Interviewer: How does an antibody grip exposed phenylalanines while satisfying the polar groups between them? That is the problem at this site on ACR, from Euryarchaeota.

The target: MSSHDLSKMFDKLTYQRNFFELSRGLMFRKDITGSNEAYIFVLNRERKAAITMLFVFFSIDVIWLDSKFEVIDSKENVKSFSFHTGHKGKAKYFIEMPLGAIKKHKIKIGDKIIFPV

The starting Fv: VH: QVQLVQSGAEVKKPGSSVKVSCKASGGTYIYYVDSWVRQAPGQGLEYLGYIDNYNGETNYNEKFKGRVTITADKSTSTAYMELSSLRSEDTAVYYCARTLLREDGKNGGLEVWGQGTMVTVSS VL: DVVMTQSPLSLPVTLGQPASISCRSSQSLSNNEGNAFLNWFQQRPGQSPRRLIYKASNRDSGVPDRFSGSGSGTDFTLKISRVEAEDVGVYYCMQLLYPPMTFGQGTKLEIK

Computed backbone of the complex, before any changes:
Amino acid sequence: MSSHDLSKMFDKLTYQRNFFELSRGLMFRKDITGSNEAYIFVLNRERKAAITMLFVFFSIDVIWLDSKFEVIDSKENVKSFSFHTGHKGKAKYFIEMPLGAIKKHKIKIGDKIIFPV
Amino acid sequence: QVQLVQSGAEVKKPGSSVKVSCKASGGTYIYYVDSWVRQAPGQGLEYLGYIDNYNGETNYNEKFKGRVTITADKSTSTAYMELSSLRSEDTAVYYCARTLLREDGKNGGLEVWGQGTMVTVSS
Amino acid sequence: DVVMTQSPLSLPVTLGQPASISCRSSQSLSNNEGNAFLNWFQQRPGQSPRRLIYKASNRDSGVPDRFSGSGSGTDFTLKISRVEAEDVGVYYCMQLLYPPMTFGQGTKLEIK
């Protein structure tokens, strides 16, 4: 089990706490790969969460975390104009990251993620 | 298969407002965006803006300087576009168009169009 | 706003012959997936626009295979391998990467 600190991995962390069941934080935004930033989505309770790429014009990597900050699922290369609803487990958080971040940082299921709460 | 049906033609005086409706039927989608596009007689297509029908957020083309308002009523599956302070150059066919979210990402926007609504602005 | 420039604006074609329509954008429409956010629409006389191609090269369901799209960056092409009578109309390219979304001027395809 490895531990990953988002503040050491990315130059900017943006939080989304006021959203509905679908993420939309990246809609019409610039490609986050160039700015090396991640978006942290905070759910009001552990539950299933959908990823939407509507009007997102770049691919990303996504990880889902439980309330103990452990990675419960991940998906590489989530493409523009797609959506995904079938992640494993119930998430308290999910992190939208630049394409390739999962491989670059060797993030695996069960790893611990550290970030300001 | 989703279909978009728009309200009928309108004749308006300069300075007044028009509100065009776009009712969706068929198909079931979790997430979509409704856009509005217009076409003056003999001219090309011009984008007005959109509404995200999940959360009601809108985005407008700055060219219209706050004259356009796009809304939606989920209970009737109907989107609306209102254009105020009408001028003769606003004479056009107004289209609604829908962008559907697909799980596999095989989409690129504005895939379903309404039949159009002619709005004539004359004194 | 991103300017979309089509060429030619008028395209008379003999039935059964190929047709080619160019679209150039003032900014690159390509992304990190190898896609370009450029759509092609057909508007038959008296009808609403109909999408033919999305993401520069992907043909919509129900669109005949004689239609194809290609290009990347700023330069895009719509080709019709063998023009049929039903292909008469105006063809528009559209970019959706940079709000506001913008269209080309249109190319009117007519049968000679």
């Amino acid at each position: 089990m490895s531990s990953h600190d988002l503040s050491k991995m990315f130059d900017k962390l943006t939080y989304q706490r006021n959203f509905f069941e679908l993420s939309r934080g990246l809609m019409f935004r610039k490609d986050i790969t160039g700015s090396n930033e991640a978006y942290i989505f905070v759910l009001n309770r552990e539950r299933k969460a959908a990823i939407t790429m509507l009007f997102v014009f770049f691919s990303i990597d996504v990880i889902w975390l439980d309330s103990k900050f452990e990675v419960i699922d991940s998906k590489e290369n989530v493409k523009s104009f797609s959506f995904h609803t079938g992640h494993k487990g119930k998430a308290k958080y999910f992190i939208e990251m630049p394409l390739g971040a999962i491989k670059k940082h060797k993030i695996k299921i069960g790893d611990k993620i550290i970030f300001p709460v | 298969q989703v279909q978009l049906v728009q309200s009928g033609a309108e004749v308006k005086k300069p300075g007044s407002s028009v509100k065009v409706s776009c009712k969706a039927s068929g198909g079931t989608y979790i997430y979509y965006v409704d856009s509005w596009v217009r076409q003056a007689p003999g001219q090309g297509l011009e984008y007005l803006g959109y509404i995200d029908n999940y959360n009601g957020e809108t985005n407008y083309n700055e060219k219209f300087k706050g004259r356009v308002t796009i809304t939606a009523d989920k209970s009737t599956s109907t989107a609306y576009m209102e254009l105020s302070s009408l001028r003769s150059e606003d004479t056009a066919v107004y289209y609604c168009a829908r962008t559907l979210l697909r799980e596999d990402g095989k989409n690129g926007g504005l895939e379903v169009w309404g039949q159009g609504t002619m709005v004539t602005v004359s004194s | 706003d991103v300017v979309m420039t089509q060429s030619p604006l008028s395209l008379p074609v003999t039935l059964g012959q190929p047709a080619s329509i160019s679209c150039r954008s003032s900014q690159s429409l390509s992304n990190n997936e190898g896609n370009a956010f450029l759509n092609w629409f057909q508007q038959r006389p008296g009808q609403s626009p109909r999408r033919l191609i999305y993401k520069a090269s992907n043909r919509d369901s129900g669109v005949p295979d004689r239609f194809s799209g290609s290009g990347s960056g700023t330069d895009f092409t719509l080709k019709i391998s063998r023009v049929e009578a039903e292909d008469v109309g105006v063809y528009y390219c559209m970019q959706l990467l940079y709000p506001p979304m913008t269209f080309g001027q249109g190319t009117k395809l007519e049968i000679k």

Designer: It has to combine nonpolar packing with well-placed hydrogen bonds. Every structure here is a computed model, and every outcome a prediction drawn from it. Numbering runs sequentially along each chain.

Interviewer: What does VL E33N do?

Designer: It ranks worse than the start. VL Glu33 hydrogen-bonds to target Ser59 and Ser80 and lies against Lys79. The shorter, neutral asparagine may not reach these partners, but the mutant cannot be placed reliably.

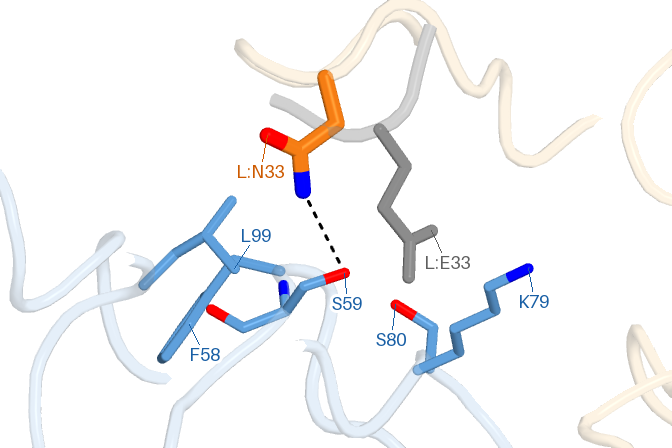
VL E33N near target Ser59, Lys79 and Ser80, with the old side chain gray, the new orange and target residues blue. Throughout, dashed lines are the polar contacts of just the one model drawn; the text counts only contacts that most of the models share.

Interviewer: And VH Y31H?

Designer: The modelled interaction gets stronger, making this the running best. Histidine keeps tyrosine's contacts with target Leu22, Thr52 and Leu54 and adds a hydrogen bond to Thr52, which plausibly explains the gain.

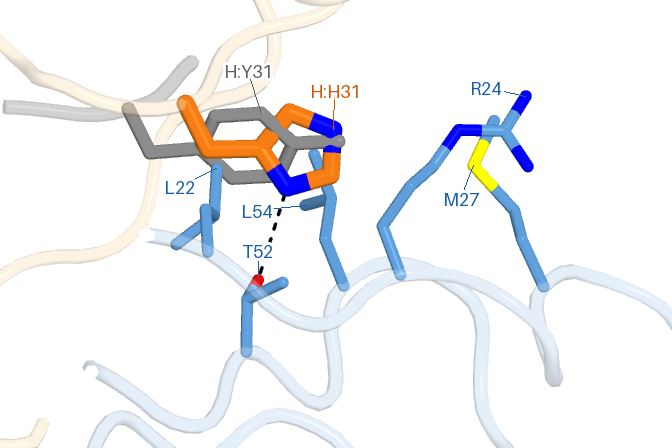
VH Y31H with target Leu22, Thr52 and Leu54.

Interviewer: What about VL N31D with VL P99Y?

Designer: That mutant ranks far worse. VL Asn31 bonds to the backbone of target Phe57, and VL Pro99 rests on target Phe28. Aspartate lacks the amide's hydrogen-bond donor and tyrosine adds bulk, but with both changed and no dependable structure, the cause stays open.

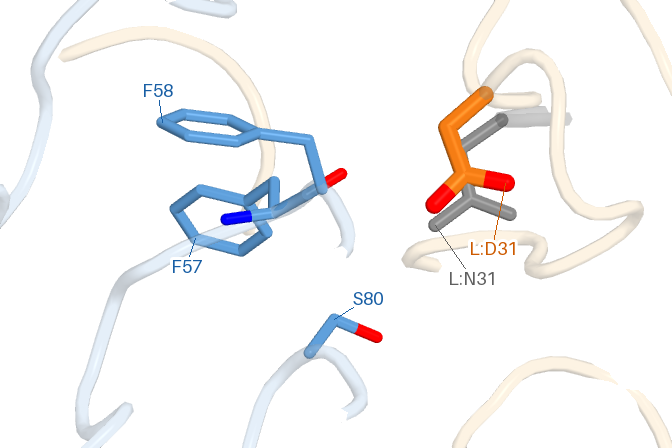
VL N31D, laid onto the earlier pose, near target Phe57, Phe58 and Ser80.

Interviewer: How does VL L96W fare?

Designer: It is predicted to be very harmful. Leucine fits among target Phe55, Phe57 and Phe81. Tryptophan loses Phe55, and VH Glu103 loses target Phe83, suggesting that the large ring fits this cluster poorly.

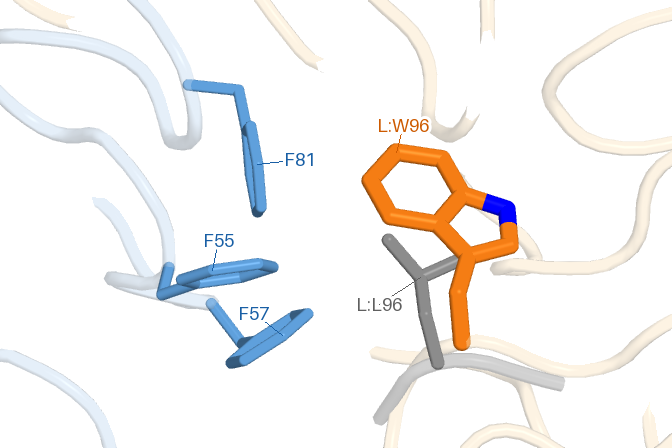
VL L96W with target Phe55, Phe57 and Phe81.

Interviewer: What happens with VL N32S?

Designer: It ranks far better and becomes the running best. Either side chain only grazes target Asp31. Elsewhere, VH Asn55 gains contact with target Ser23, while VL Glu33 loses its hold on target Ser80. These contacts don't explain so large a gain.

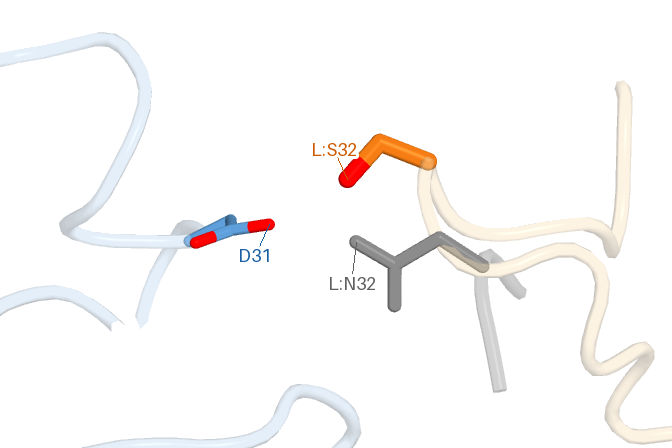
VL N32S beside target Asp31.

Interviewer: And VL L96S together with VL L97M?

Designer: By the model, that pair is far less likely to bind. VL Met97 still meets target Phe57, but VL Ser96 scarcely reaches the phenylalanines that leucine pressed against. Lost hydrophobic packing is the likely cause, though this mutant doesn't separate the substitutions.

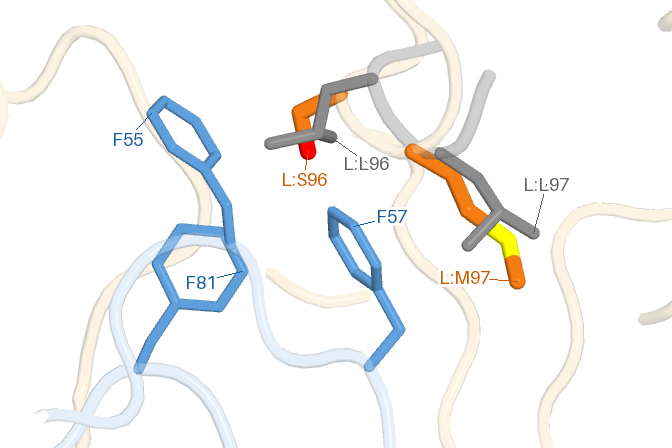
VL L96S and L97M with target Phe55, Phe57 and Phe81.

Interviewer: Suppose VL L97M comes with VH V33A?

Designer: The pair is predicted to be helpful, and both join the running best. VH Ala33 keeps target Phe55, and VL Met97 keeps target Phe57. VH Ile30, Tyr50 and Thr99 gain contacts with target Thr52, Phe55 and Leu54, respectively, although some contacts with Phe81 go. Perhaps VH settles closer, but this mutant alone can't assign the credit.

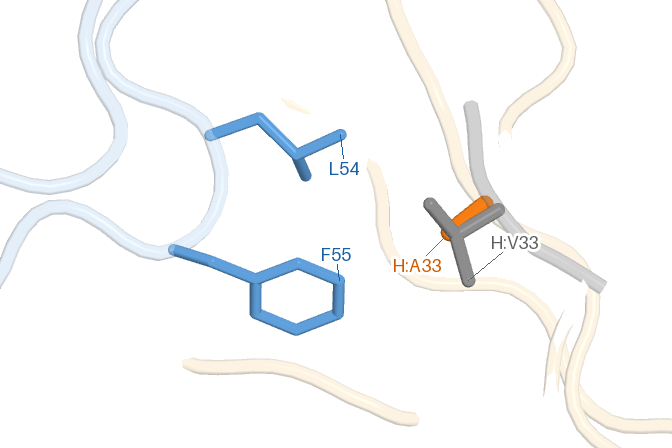
VH V33A with target Leu54 and Phe55.

Interviewer: What does VL F37W do?

Designer: The modelled interaction gets weaker. Tryptophan keeps phenylalanine's contacts with target Phe57, Ser80 and Phe81 and adds a hydrogen bond to the Phe57 backbone. However, VL Lys55 loses its bond to the backbone of target Ser80, so the larger ring may disturb its neighbors.

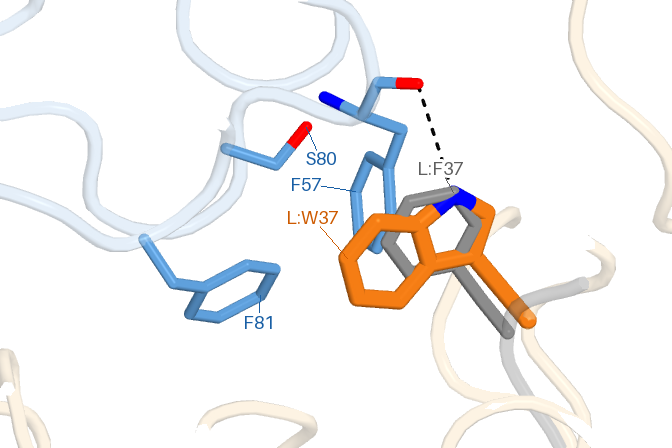
VL F37W with target Phe57, Ser80 and Phe81.

Interviewer: How about VL N31R?

Designer: It ranks about the same and isn't kept. Arginine lies against target Phe57 instead of bonding to its backbone, apparently an even trade.

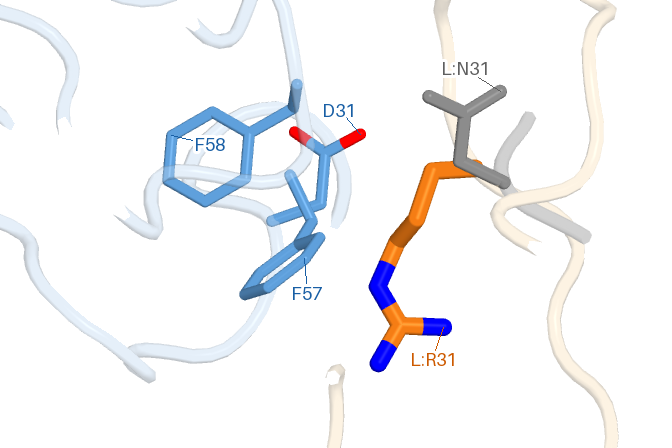
VL N31R near target Asp31, Phe57 and Phe58.

Interviewer: And VL E33Y?

Designer: It ranks far worse. In the running best, VL Glu33 touches target Phe58, Ser59 and Leu99, bonding to both the backbone and side chain of Ser59. Tyrosine keeps the packing and backbone bond and removes a like charge near target Asp31, but loses the side-chain bond. With asparagine also ranking worse, I infer that glutamate's reach and carboxylate both matter.

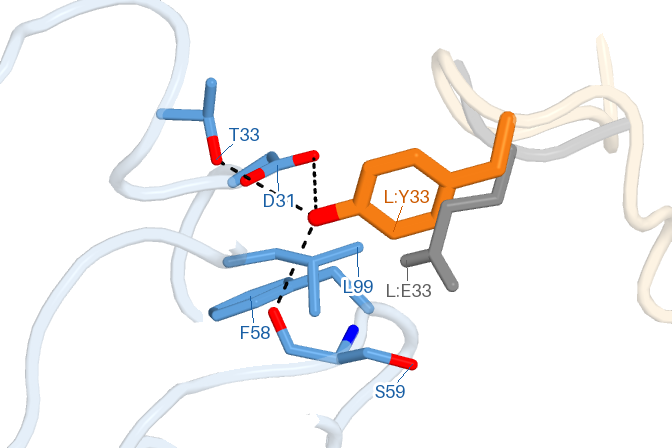
VL E33Y with target Asp31, Phe58, Ser59 and Leu99.

Interviewer: What comes of VH Y54F?

Designer: It is predicted to be harmless but no better, so tyrosine stays. Either ring rests against target Ser23, suggesting that the hydroxyl adds little.

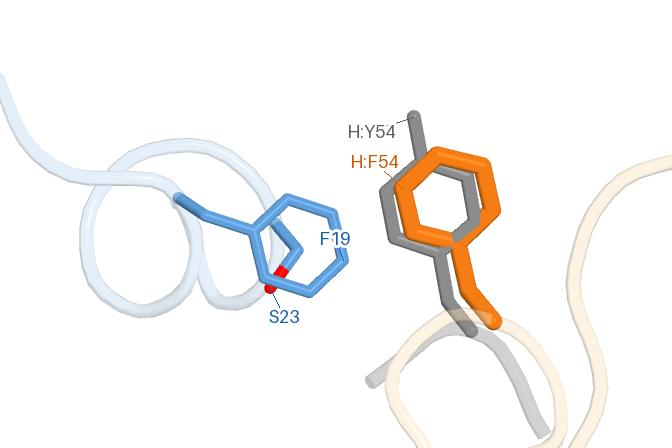
VH Y54F near target Phe19 and Ser23.

Interviewer: What if VL E33Y is paired with VL L96M?

Designer: The modelled interaction gets much weaker. The substitutions alter both the glutamate bonded to target Ser59 and the leucine in the phenylalanine cluster, and no trustworthy pose emerges. E33Y alone ranks far worse, so methionine's own effect is unknown.

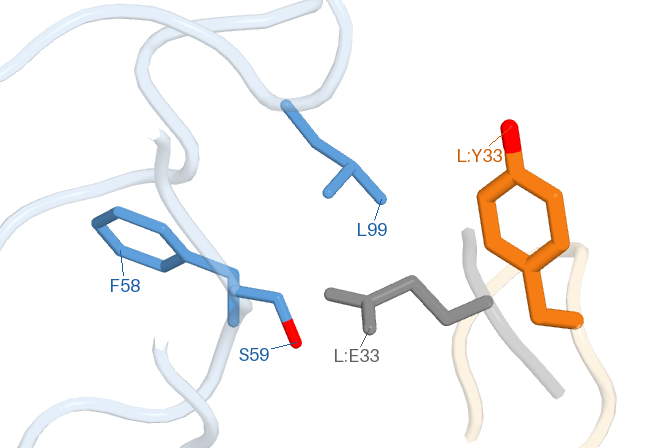
VL E33Y, laid onto the earlier pose, near target Phe58, Ser59 and Leu99.

Interviewer: And the reversion VL M97L?

Designer: The ranking hardly moves, so methionine stays. Both residues contact target Phe57, although VL Leu96 loses target Phe55 and Phe81 in this mutant. The tie points to VH V33A as the source of the earlier paired gain.

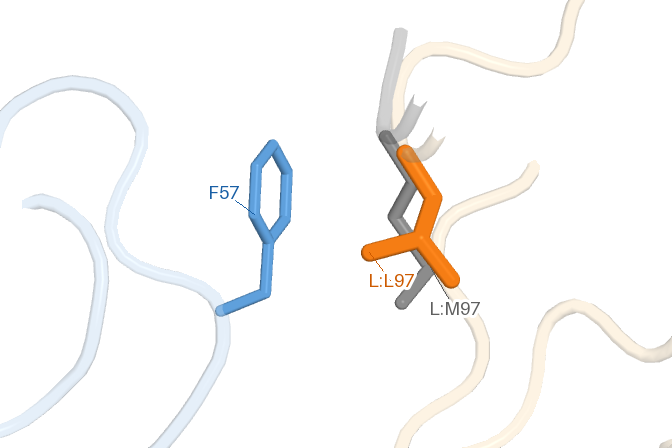
VL M97L beside target Phe57.

Interviewer: How does VH G105Y fare?

Designer: It is predicted to be harmful. Glycine just brushes target Ser80, Phe81 and Ser82, and tyrosine finds no stable partner. VH Arg102 loses its backbone hydrogen bond with target Phe81, and VH Leu101 loses target Ser82. Glycine's flexibility may let CDR-H3 take the shape those contacts need.

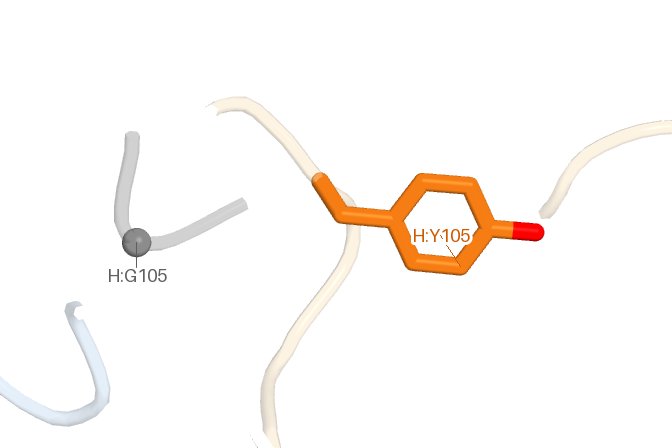
VH G105Y, with the old binder laid onto the new pose and no target residue close enough to draw.

Interviewer: Which design is best overall?

Designer: The one carrying VH Y31H and V33A with VL N32S and L97M. It ranks far better than the start, and its interface is predicted with confidence.

Its sequences: VH: QVQLVQSGAEVKKPGSSVKVSCKASGGTYIHYADSWVRQAPGQGLEYLGYIDNYNGETNYNEKFKGRVTITADKSTSTAYMELSSLRSEDTAVYYCARTLLREDGKNGGLEVWGQGTMVTVSS VL: DVVMTQSPLSLPVTLGQPASISCRSSQSLSNSEGNAFLNWFQQRPGQSPRRLIYKASNRDSGVPDRFSGSGSGTDFTLKISRVEAEDVGVYYCMQLMYPPMTFGQGTKLEIK

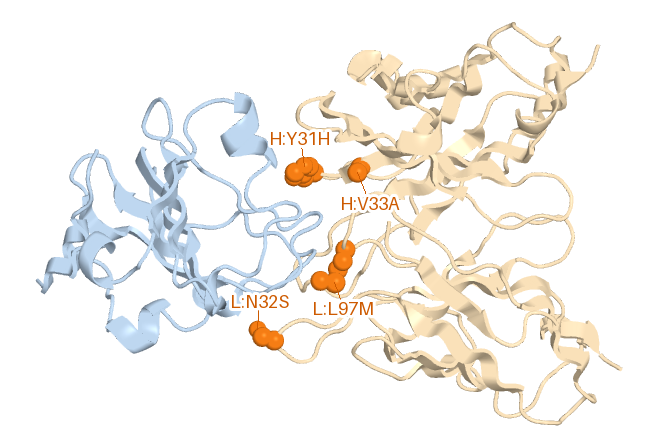
The final complex, target pale blue and binder pale orange, with side chains that differ from the start as orange spheres.

Interviewer: So what does this target want from a binder?

Designer: The predictions favor a close-fitting nonpolar surface over target Leu54, Phe55, Phe57 and Phe81, built from VL Leu96 and Phe37, VH Leu101 and Tyr50, and a small VH Ala33. Around it they favor hydrogen-bonding side chains: VH His31 to target Thr52, VL Glu33 to target Ser59, and VL Ser32, which bonds to target Asp31 in the final model. VH Glu57 adds a salt bridge to target Arg24, though no mutant tests it.

They tolerate leucine or methionine at VL 97, asparagine or arginine at VL 31, and tyrosine or phenylalanine at VH 54. They disfavor tryptophan at VL 37 or 96, probably serine at VL 96, asparagine or tyrosine at VL 33, and tyrosine in place of VH Gly105.